# Substitutions in a minibinder against molybdopterin converting factor, subunit 2

The target is molybdopterin converting factor, subunit 2, from Actinomycetaceae.

Target sequence: MIFDVKITEKPLADPSSSPGIADIPATSGARVVFNGCVRNHDGGQGVTHLIYSAHPEAEKFLIKAVRDAIQFSLPEGEGALSSEVAGDNAESLDAVFVRHRIGRLEIGETALLVVVDAPHRAAAFKVSTEIVDQIKAQVPIWKDQYFSDGSNHWSNCP

Starting binder: SPDIYILDFTQRVSEEDREETLAFVKEIFAELFENEGIAEMDAKLSDDIISIRVVFDDDPRLRLSN

Structure prediction before any mutation:
């Protein structure tokens, strides 16, 4: 299984730019890609950019959050911790790739990228969704939104 | 206002299994997002690959229903 989980200041590229996850496995595997993007909030007041800040140990928390998500989602009897006798291989994941970007992001840029490849689609969905939930629950990353409204709005003048 | 979330599902399927797979994925998305803001859903079939993209206006609940 590929396990590649990092925080980065670099723009998040297409999942295909990551080693070992460029293509769906040649088998009947499934891929779920979760992409959290910076949005211009509603048409009334435009967001120009966001700044993501992270605790110095945030990457350790990110790695832990992803591992917890895998353990929580896998297995009803298919856990990495125990193998069923001659049953299906207990490990149902081919790859887990996670990037959280920090620093300045423009509208439309990716802040969070989660890629899960698995032999079975149910595992791919369970793990990818749980990864997002555990990241939001555990990882000390904050965002600050900046607006482009007229003069003085920046300094709290409506 | 929440961030935009995009979920892409891709699976290699036989021609016989394409309709069943599409129905299955649509049902999963319907269960996950009963009251959530799905802005759009797009499905593509190409050769032996099915690809489904879902765009959310809000932070979705991403657990499969259980």
């Amino acid at each position: 299984m590929i396990f590649d989980v990092k925080i980065t200041e670099k723009p998040l590229a297409d999942p295909s730019s990551s080693p070992g996850i460029a293509d769906i496995p040649a088998t009947s595997g499934a891929r779920v890609v979760f992409n959290g993007c910076v949005r211009n909030h509603d048409g009334g007041q435009g967001v120009t950019h966001l700044i993501y800040s992270a605790h110095p140990e945030a990457e350790k928390f990110l790695i832990k959050a992803v591992r917890d998500a895998i353990q929580f989602s896998l297995p009803e009897g298919e856990g990495a911790l125990s193998s069923e006798v001659a049953g299906d291989n207990a490990e149902s994941l081919d790859a887990v790739f996670v990037r959280h970007r920090i620093g300045r992001l423009e509208i439309g840029e990716t802040a969070l990228l989660v890629v899960v490849d698995a032999p079975h689609r149910a595992a791919a969905f369970k793990v990818s969704t749980e990864i997002v939930d555990q990241i939001k629950a555990q990882v000390p990353i904050w965002k600050d939104q900046y607006f482009s409204d007229g003069s003085n709005h920046w300094s709290n003048c409506p | 206002s929440p961030d935009i979330y995009i979920l892409d599902f891709t699976q290699r399927v036989s021609e016989e299994d394409r309709e069943e797979t599409l129905a299955f994925v649509k049902e999963i998305f319907a269960e996950l997002f009963e009251n959530e803001g799905i802005a759009e859903m797009d499905a593509k079939l190409s050769d032996d690959i099915i690809s489904i993209r879902v765009v959310f206006d809000d932070d979705p609940r991403l657990r499969l229903s259980n």

All structures and outcomes here come from comparing computed predictions, and none is measured.

## Step 1: F9→T and L62→F

Q: Is a binder with F9→T and L62→F worth synthesizing if my goal is tighter binding?

A: No, it is predicted to bind far worse. In the starting binder, F9 on the first strand lies against target A30, R121 and F125, while loop residue L62 touches target F34 and V32. The variant cannot be placed reliably. Threonine may be too small to replace the ring, but either substitution could be responsible. The start remains the working design.

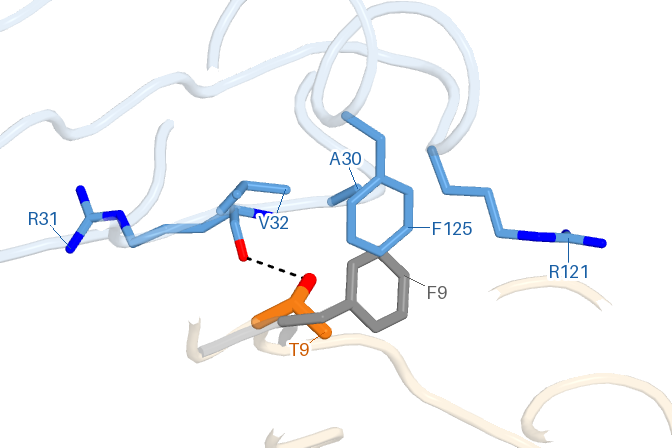
F9→T near target A30, R121 and F125, with the old side chain gray, the new one orange and target residues blue. Dashes in these pictures mark polar contacts in a single prediction; the text follows the consensus of the predictions, so the two can differ.

## Step 2: T10→D and L62→W

Q: What do T10→D and L62→W do to affinity for the target?

A: They leave predicted affinity about the same, and neither is kept. Binder D10 retains the backbone hydrogen bond to target R31 but loses threonine's contact with target I24. Binder W62 finds no lasting partner. New packing by binder F9 on target V32, and binder Q11 on target R121, may offset these losses.

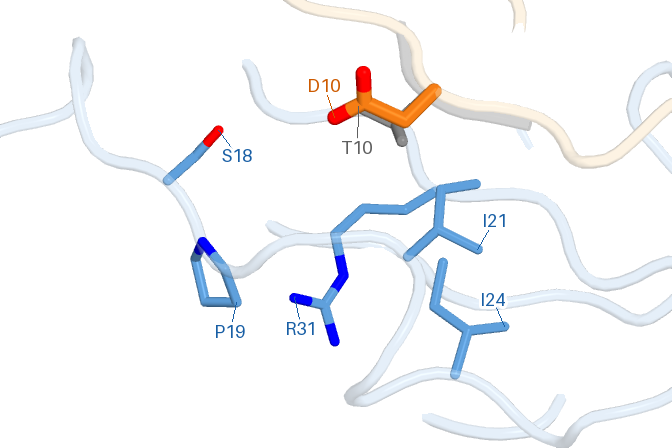
T10→D near target I21, I24 and R31.

## Step 3: L62→Q and R63→F

Q: Is the variant with L62→Q and R63→F going to bind worse?

A: No, it is expected to bind about equally, so the working design stands. The binder loop gives up L62's hydrophobic contacts and R63's salt bridges to target E130 and D133, while binder R61 settles against target K136. The lost contacts appear dispensable here.

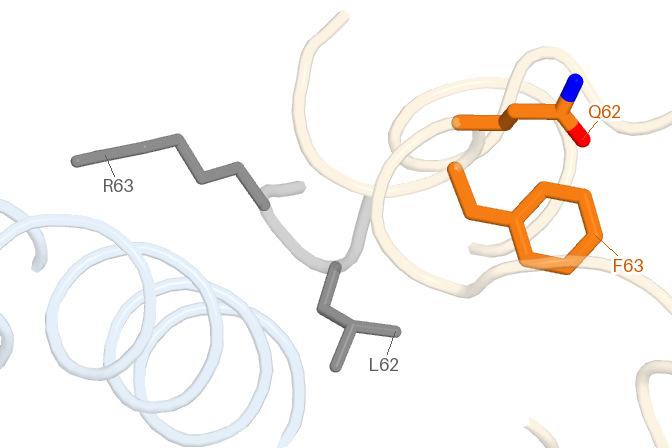
L62→Q and R63→F, with the old binder laid onto the new pose and no target residue close enough to draw.

## Step 4: D8→K and L62→M

Q: Is the variant with D8→K and L62→M worth making for tighter binding?

A: No, its predicted binding is worse, and it is dropped. Binder D8 pairs through its backbone with target V33, which lysine could in principle also do, and methionine keeps position 62 hydrophobic. The variant has no dependable pose, so contacts cannot explain the decline.

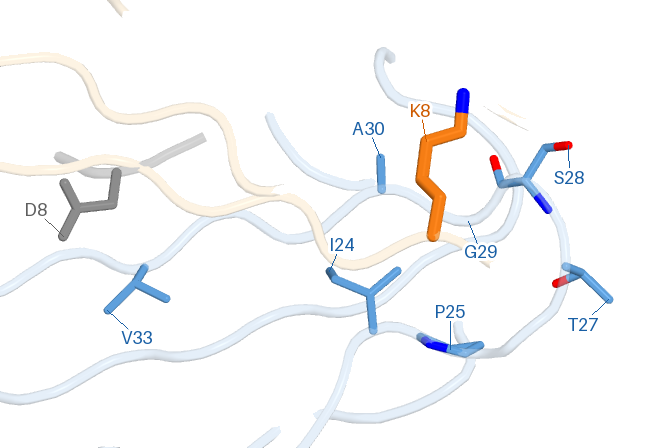
D8→K laid onto the earlier design's pose, near target I24, P25 and V33.

## Step 5: D8→I and I28→E

Q: How do D8→I and I28→E affect affinity?

A: They raise predicted affinity, and both enter the working design. On the binder's helix, position 28 trades packing against target F125 for a salt bridge with the positively charged target R121. Binder I8 keeps the backbone bond to target V33 and puts a nonpolar side chain beside that valine. Elsewhere, binder P2 gains target Y52 and A111, and binder R12 pairs with the backbone of target G29. Neither substitution can be credited alone.

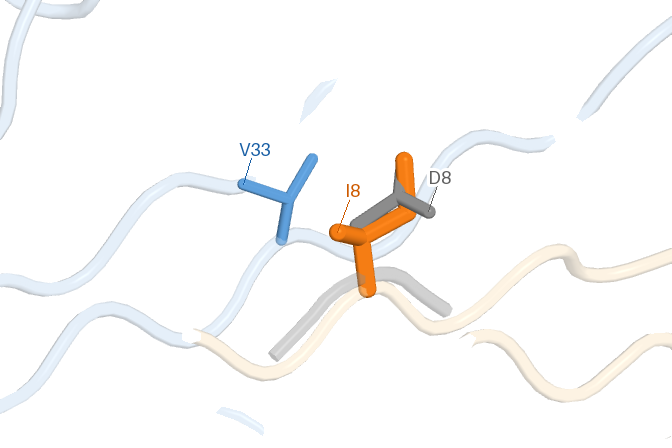
D8→I beside target V33.

## Step 6: L7→I and I8→T

Q: Will L7→I and I8→T weaken binding?

A: Yes, modelled binding is worse, and the pair is rejected. Binder L7 reaches target F34 and F125, whereas isoleucine, branched nearer the backbone, reaches only F34. Binder T8 still pairs with target V33. The pose also shifts, and binder P2 loses target G36, Y52 and A111, so poorer packing along the strand is a plausible cause.

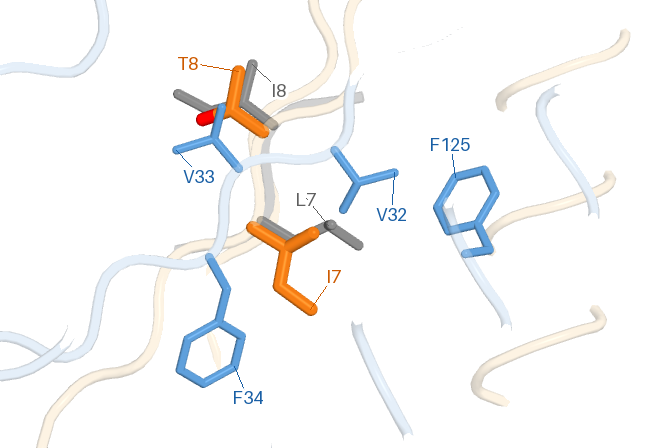
L7→I and I8→T with target V32, V33, F34 and F125.

## Step 7: L7→Q and T10→E

Q: For tighter binding, should I synthesize the variant with L7→Q and T10→E?

A: No, it is predicted to bind far worse and is discarded. No trustworthy complex emerges. Glutamine would put a polar amide where binder L7 meets the rings of target F34 and F125, which may be costly. Binder T10 pairs with target R31 and tolerates an acid in step 2, pointing tentatively to L7→Q.

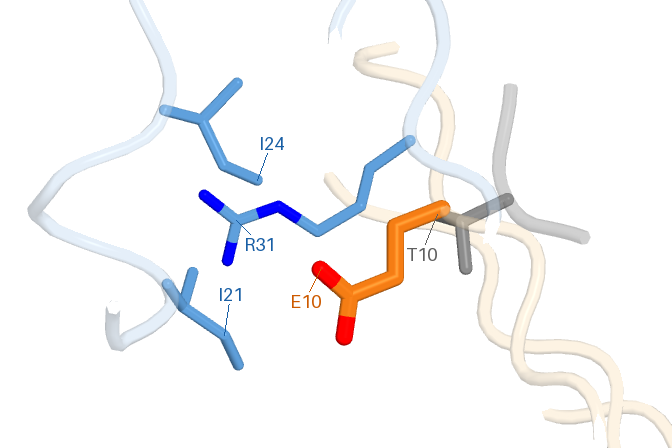
T10→E near target I21, I24 and R31.

## Step 8: D3→E and I6→T

Q: What happens to affinity with D3→E and I6→T?

A: Computed affinity rises, and both substitutions are carried forward. Binder D3 only grazes the target. The longer glutamate rests against target C37 and K143, with a hydrogen bond to target Y52 and a salt bridge to K143. Binder T6 preserves the backbone bond to target N35. The binder's S1 and P2 also gain hydrogen bonds in the target's R39 and D42 loop, although P2 loses its earlier packing. Extra reach may help, but it is not tested alone.

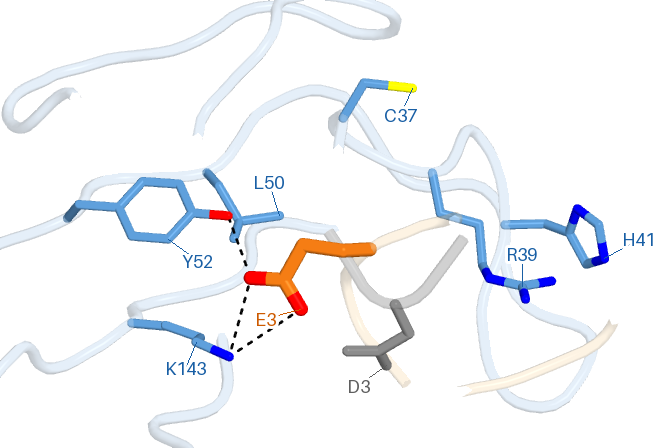
D3→E among target C37, H41, Y52 and K143.

## Step 9: E3→L and T10→I

Q: Is binding going to suffer with E3→L and T10→I?

A: No, it is predicted to improve, and both join the working design. Binder L3 exchanges glutamate's polar bonds for packing against target G36, C37, V38 and A111. Binder I10 keeps its backbone bond to target R31 and now lies against target I21, I24 and R31. Both patches are largely nonpolar, so burying hydrophobic surface probably helps at one or both.

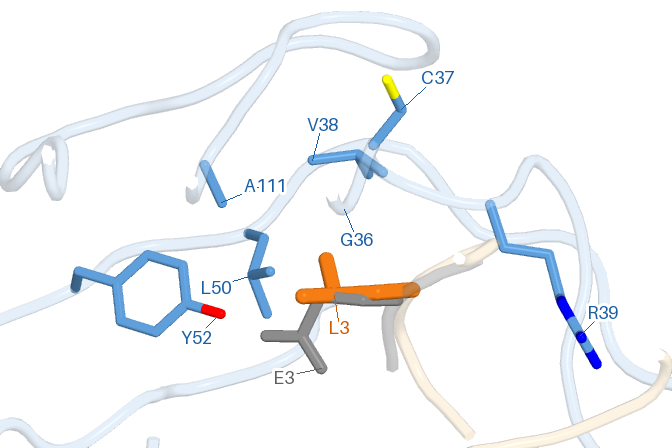
E3→L among target G36, C37, V38 and A111.

## Step 10: S14→E and E40→S

Q: Would S14→E and E40→S be worth making for a tighter binder?

A: Probably not; predicted binding looks unchanged, and neither is adopted. Binder position 14 is in a loop and position 40 is on the second strand. Neither holds a contact with the target before or after, which likely explains why moving a charge matters little.

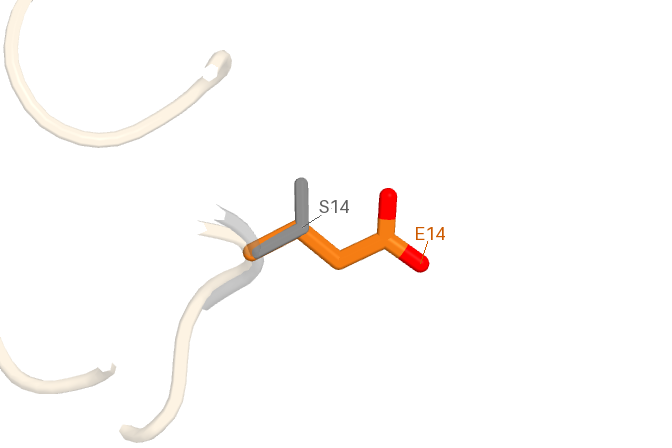
S14→E, with no target residue near enough to draw.

## Step 11: L7→A and F33→W

Q: What do L7→A and F33→W do to affinity?

A: They leave modelled affinity about level, and the working design stays. Shrinking binder L7 removes its packing against target V32 and F34. From the binder's helix, W33 reaches target F34 and T129, where phenylalanine has no stable contact. The larger ring may compensate for the missing leucine, as may added packing by binder F9.

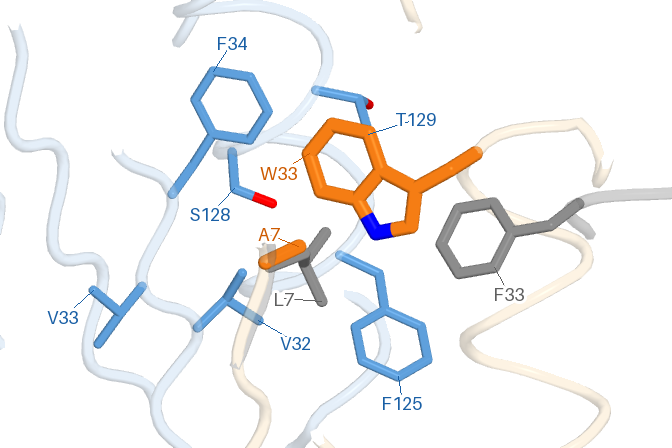
L7→A and F33→W with target V32, F34, F125 and T129.

## Step 12: V25→S and F33→Y

Q: Will the variant with V25→S and F33→Y bind worse?

A: Yes, far worse by prediction, so it is set aside. Binder V25 leans on target R121, while binder F33 has no regular target partner. Both substitutions add a hydroxyl to the helix and might disturb its packing, but without a reliable pose this is conjecture.

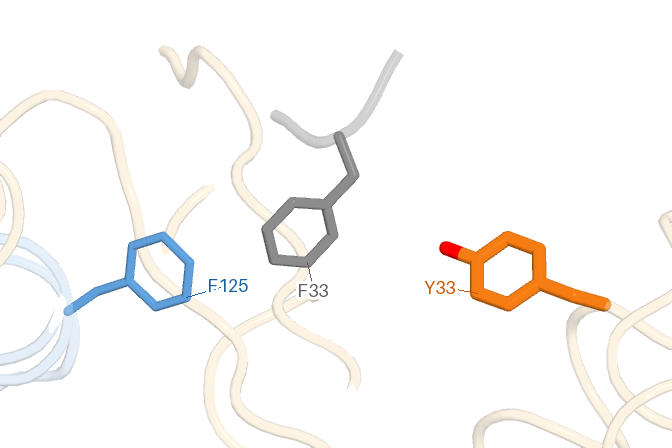
F33→Y laid onto the earlier design's pose, near target F125.

## Step 13: Y5→N and Q11→W

Q: Does the variant with Y5→N and Q11→W merit synthesis?

A: No, it is expected to bind far worse and is not kept. Binder Y5 covers target F34 and G36, where glycine leaves room for a flat ring. Asparagine only brushes target N35. Binder W11 touches target A30 but loses glutamine's hydrogen bond to target R121. Either loss could matter.

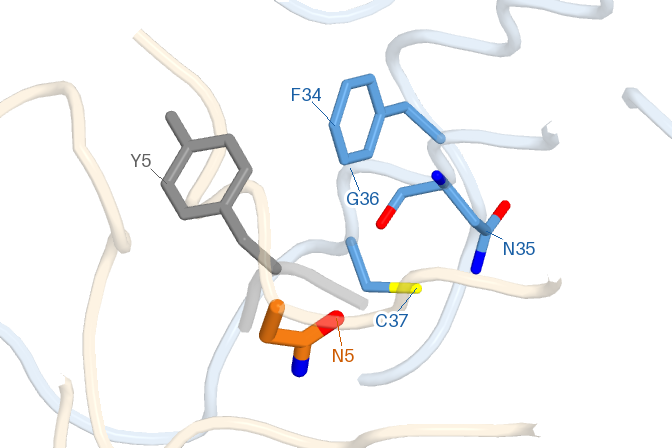
Y5→N beside target F34, N35, G36 and C37.

## Step 14: Y5→H and F56→L

Q: How does affinity respond to Y5→H and F56→L?

A: Predicted affinity falls sharply, and both are rejected. Histidine is aromatic but smaller and more polar, and fails to reproduce tyrosine's packing. On the binder's third strand, position 56 loses a faint contact with target F34. Binder D59 and P60 also lose their bonds to target K136, suggesting that the original rings may support that binder loop.

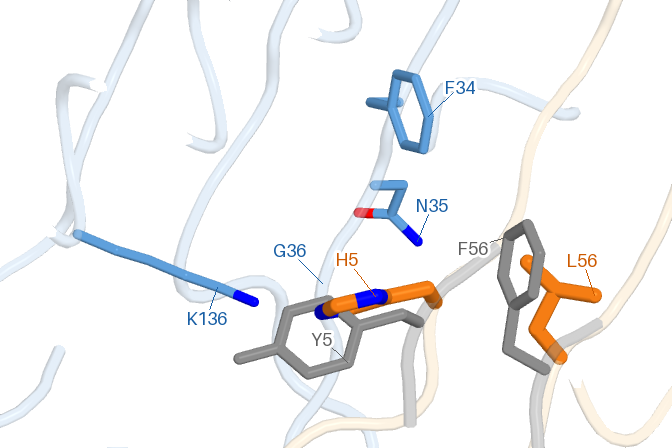
Y5→H and F56→L with target F34, N35, G36 and K136.

## Step 15: Y5→E and R12→M

Q: Are Y5→E and R12→M going to weaken binding?

A: Yes, computed binding is far worse, with no credible pose, and neither is retained. Glutamate puts a charge where binder Y5 meets target F34. Methionine cannot replace the hydrogen bonds that binder R12's side chain makes to the backbone of target I24, P25 and S28. Both changes plausibly hurt.

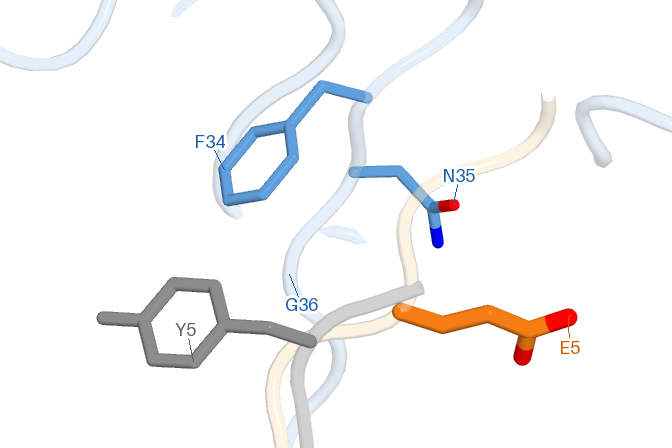
Y5→E laid onto the earlier design's pose, beside target F34, N35 and G36.

## Step 16: L7→F and R63→K

Q: If I want tighter binding, are L7→F and R63→K worth making?

A: Probably not; binding is predicted to stay similar, and the working design is unchanged. Binder F7 keeps leucine's contacts with target V32 and F34 and adds target F125. Binder K63 loses arginine's salt bridge to target E130 and only skims target D133. The effects may cancel, or both may be small.

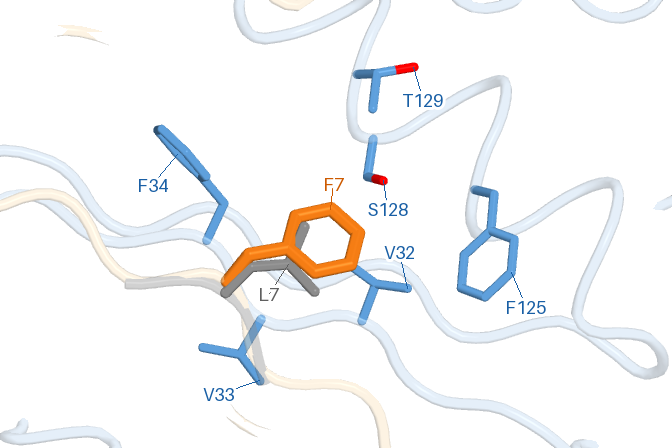
L7→F among target V32, F34 and F125.

## Step 17: Y5→G and D59→K

Q: What is the effect of Y5→G and D59→K on affinity?

A: They greatly reduce expected affinity and are dropped. Glycine removes the ring covering target F34 and G36, and lysine replaces binder D59's salt bridge to target K136 with a like charge. Binder L7 and P60 also lose target F34, so the damage appears to spread across that patch.

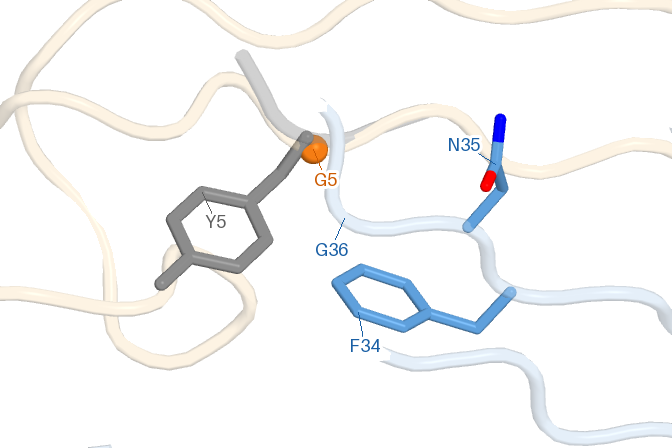
Y5→G beside target F34, N35 and G36.

## Step 18: Q11→M and V25→P

Q: Does the variant with Q11→M and V25→P bind worse?

A: Yes, it is modelled to bind far worse and is discarded. Binder M11 touches target R121 without glutamine's hydrogen bond. Binder P25 loses valine's contact with the same arginine, and binder E28 loses its salt bridge there. Proline may distort the helix, though its share is not isolated.

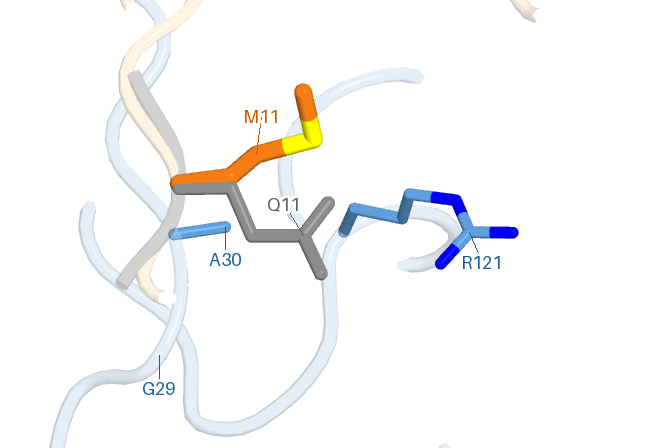
Q11→M near target G29, A30 and R121.

## Step 19: T6→I and Q11→E

Q: Is the variant with T6→I and Q11→E worth synthesizing?

A: No, predicted binding is far worse, and the working design stands. Binder I6 keeps the backbone bond to target N35, and binder E11 turns the hydrogen bond with target R121 into a salt bridge. However, binder I10 loses target I24, and binder V25 loses target R121. The binder's E11 and E28 might compete for one arginine, or undoing I6→T may be costly; the contacts do not settle it.

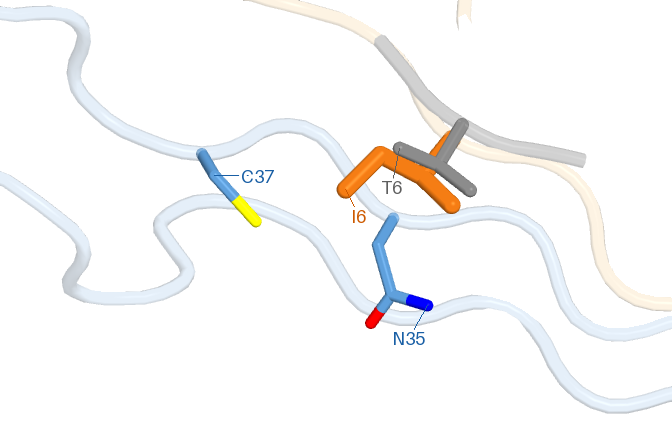
T6→I beside target N35 and C37.

## The resulting design

The best design is the one from step 9, which is predicted to bind far better than the start and has a confidently modelled interface. Its net substitutions are D3→L, I6→T, D8→I, T10→I and I28→E.

Final binder: SPLIYTLIFIQRVSEEDREETLAFVKEEFAELFENEGIAEMDAKLSDDIISIRVVFDDDPRLRLSN

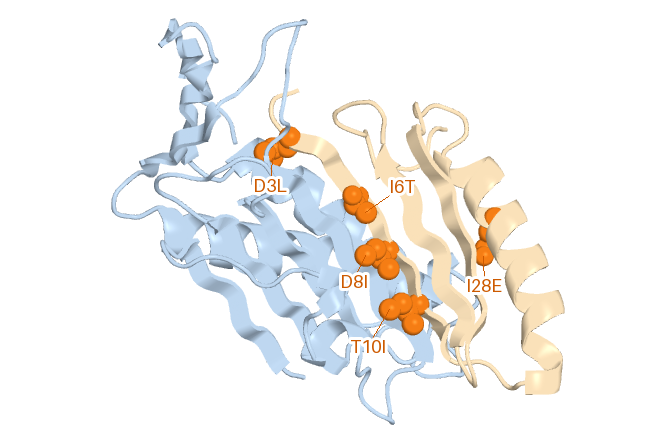
The whole final complex, with the target pale blue, the binder pale orange and side chains that differ from the start as orange spheres.

## What this target wants from a binder

The predictions favor a binder strand whose positions 4, 6, 8, 10 and 12 pair with the backbone of target C37, N35, V33, R31 and G29. Along it, they favor leucine at 3, tyrosine at 5, threonine at 6, isoleucine at 8 and 10, phenylalanine at 9 and arginine at 12. Binder position 7 suits leucine or phenylalanine, with alanine tolerated alongside W33.

Around target R121, they favor the binder's neutral Q11, nonpolar V25 and acidic E28. Binder D59 supplies an acid for target K136, while binder positions 14, 40, 62 and 63 appear more forgiving.

They disfavor replacing the rings at binder positions 5 and 9 with small or polar residues, as well as glutamine at 7, lysine at 8 or 59, serine or proline at 25, and replacing Q11. Because every step pairs two substitutions, each single-position preference remains an inference.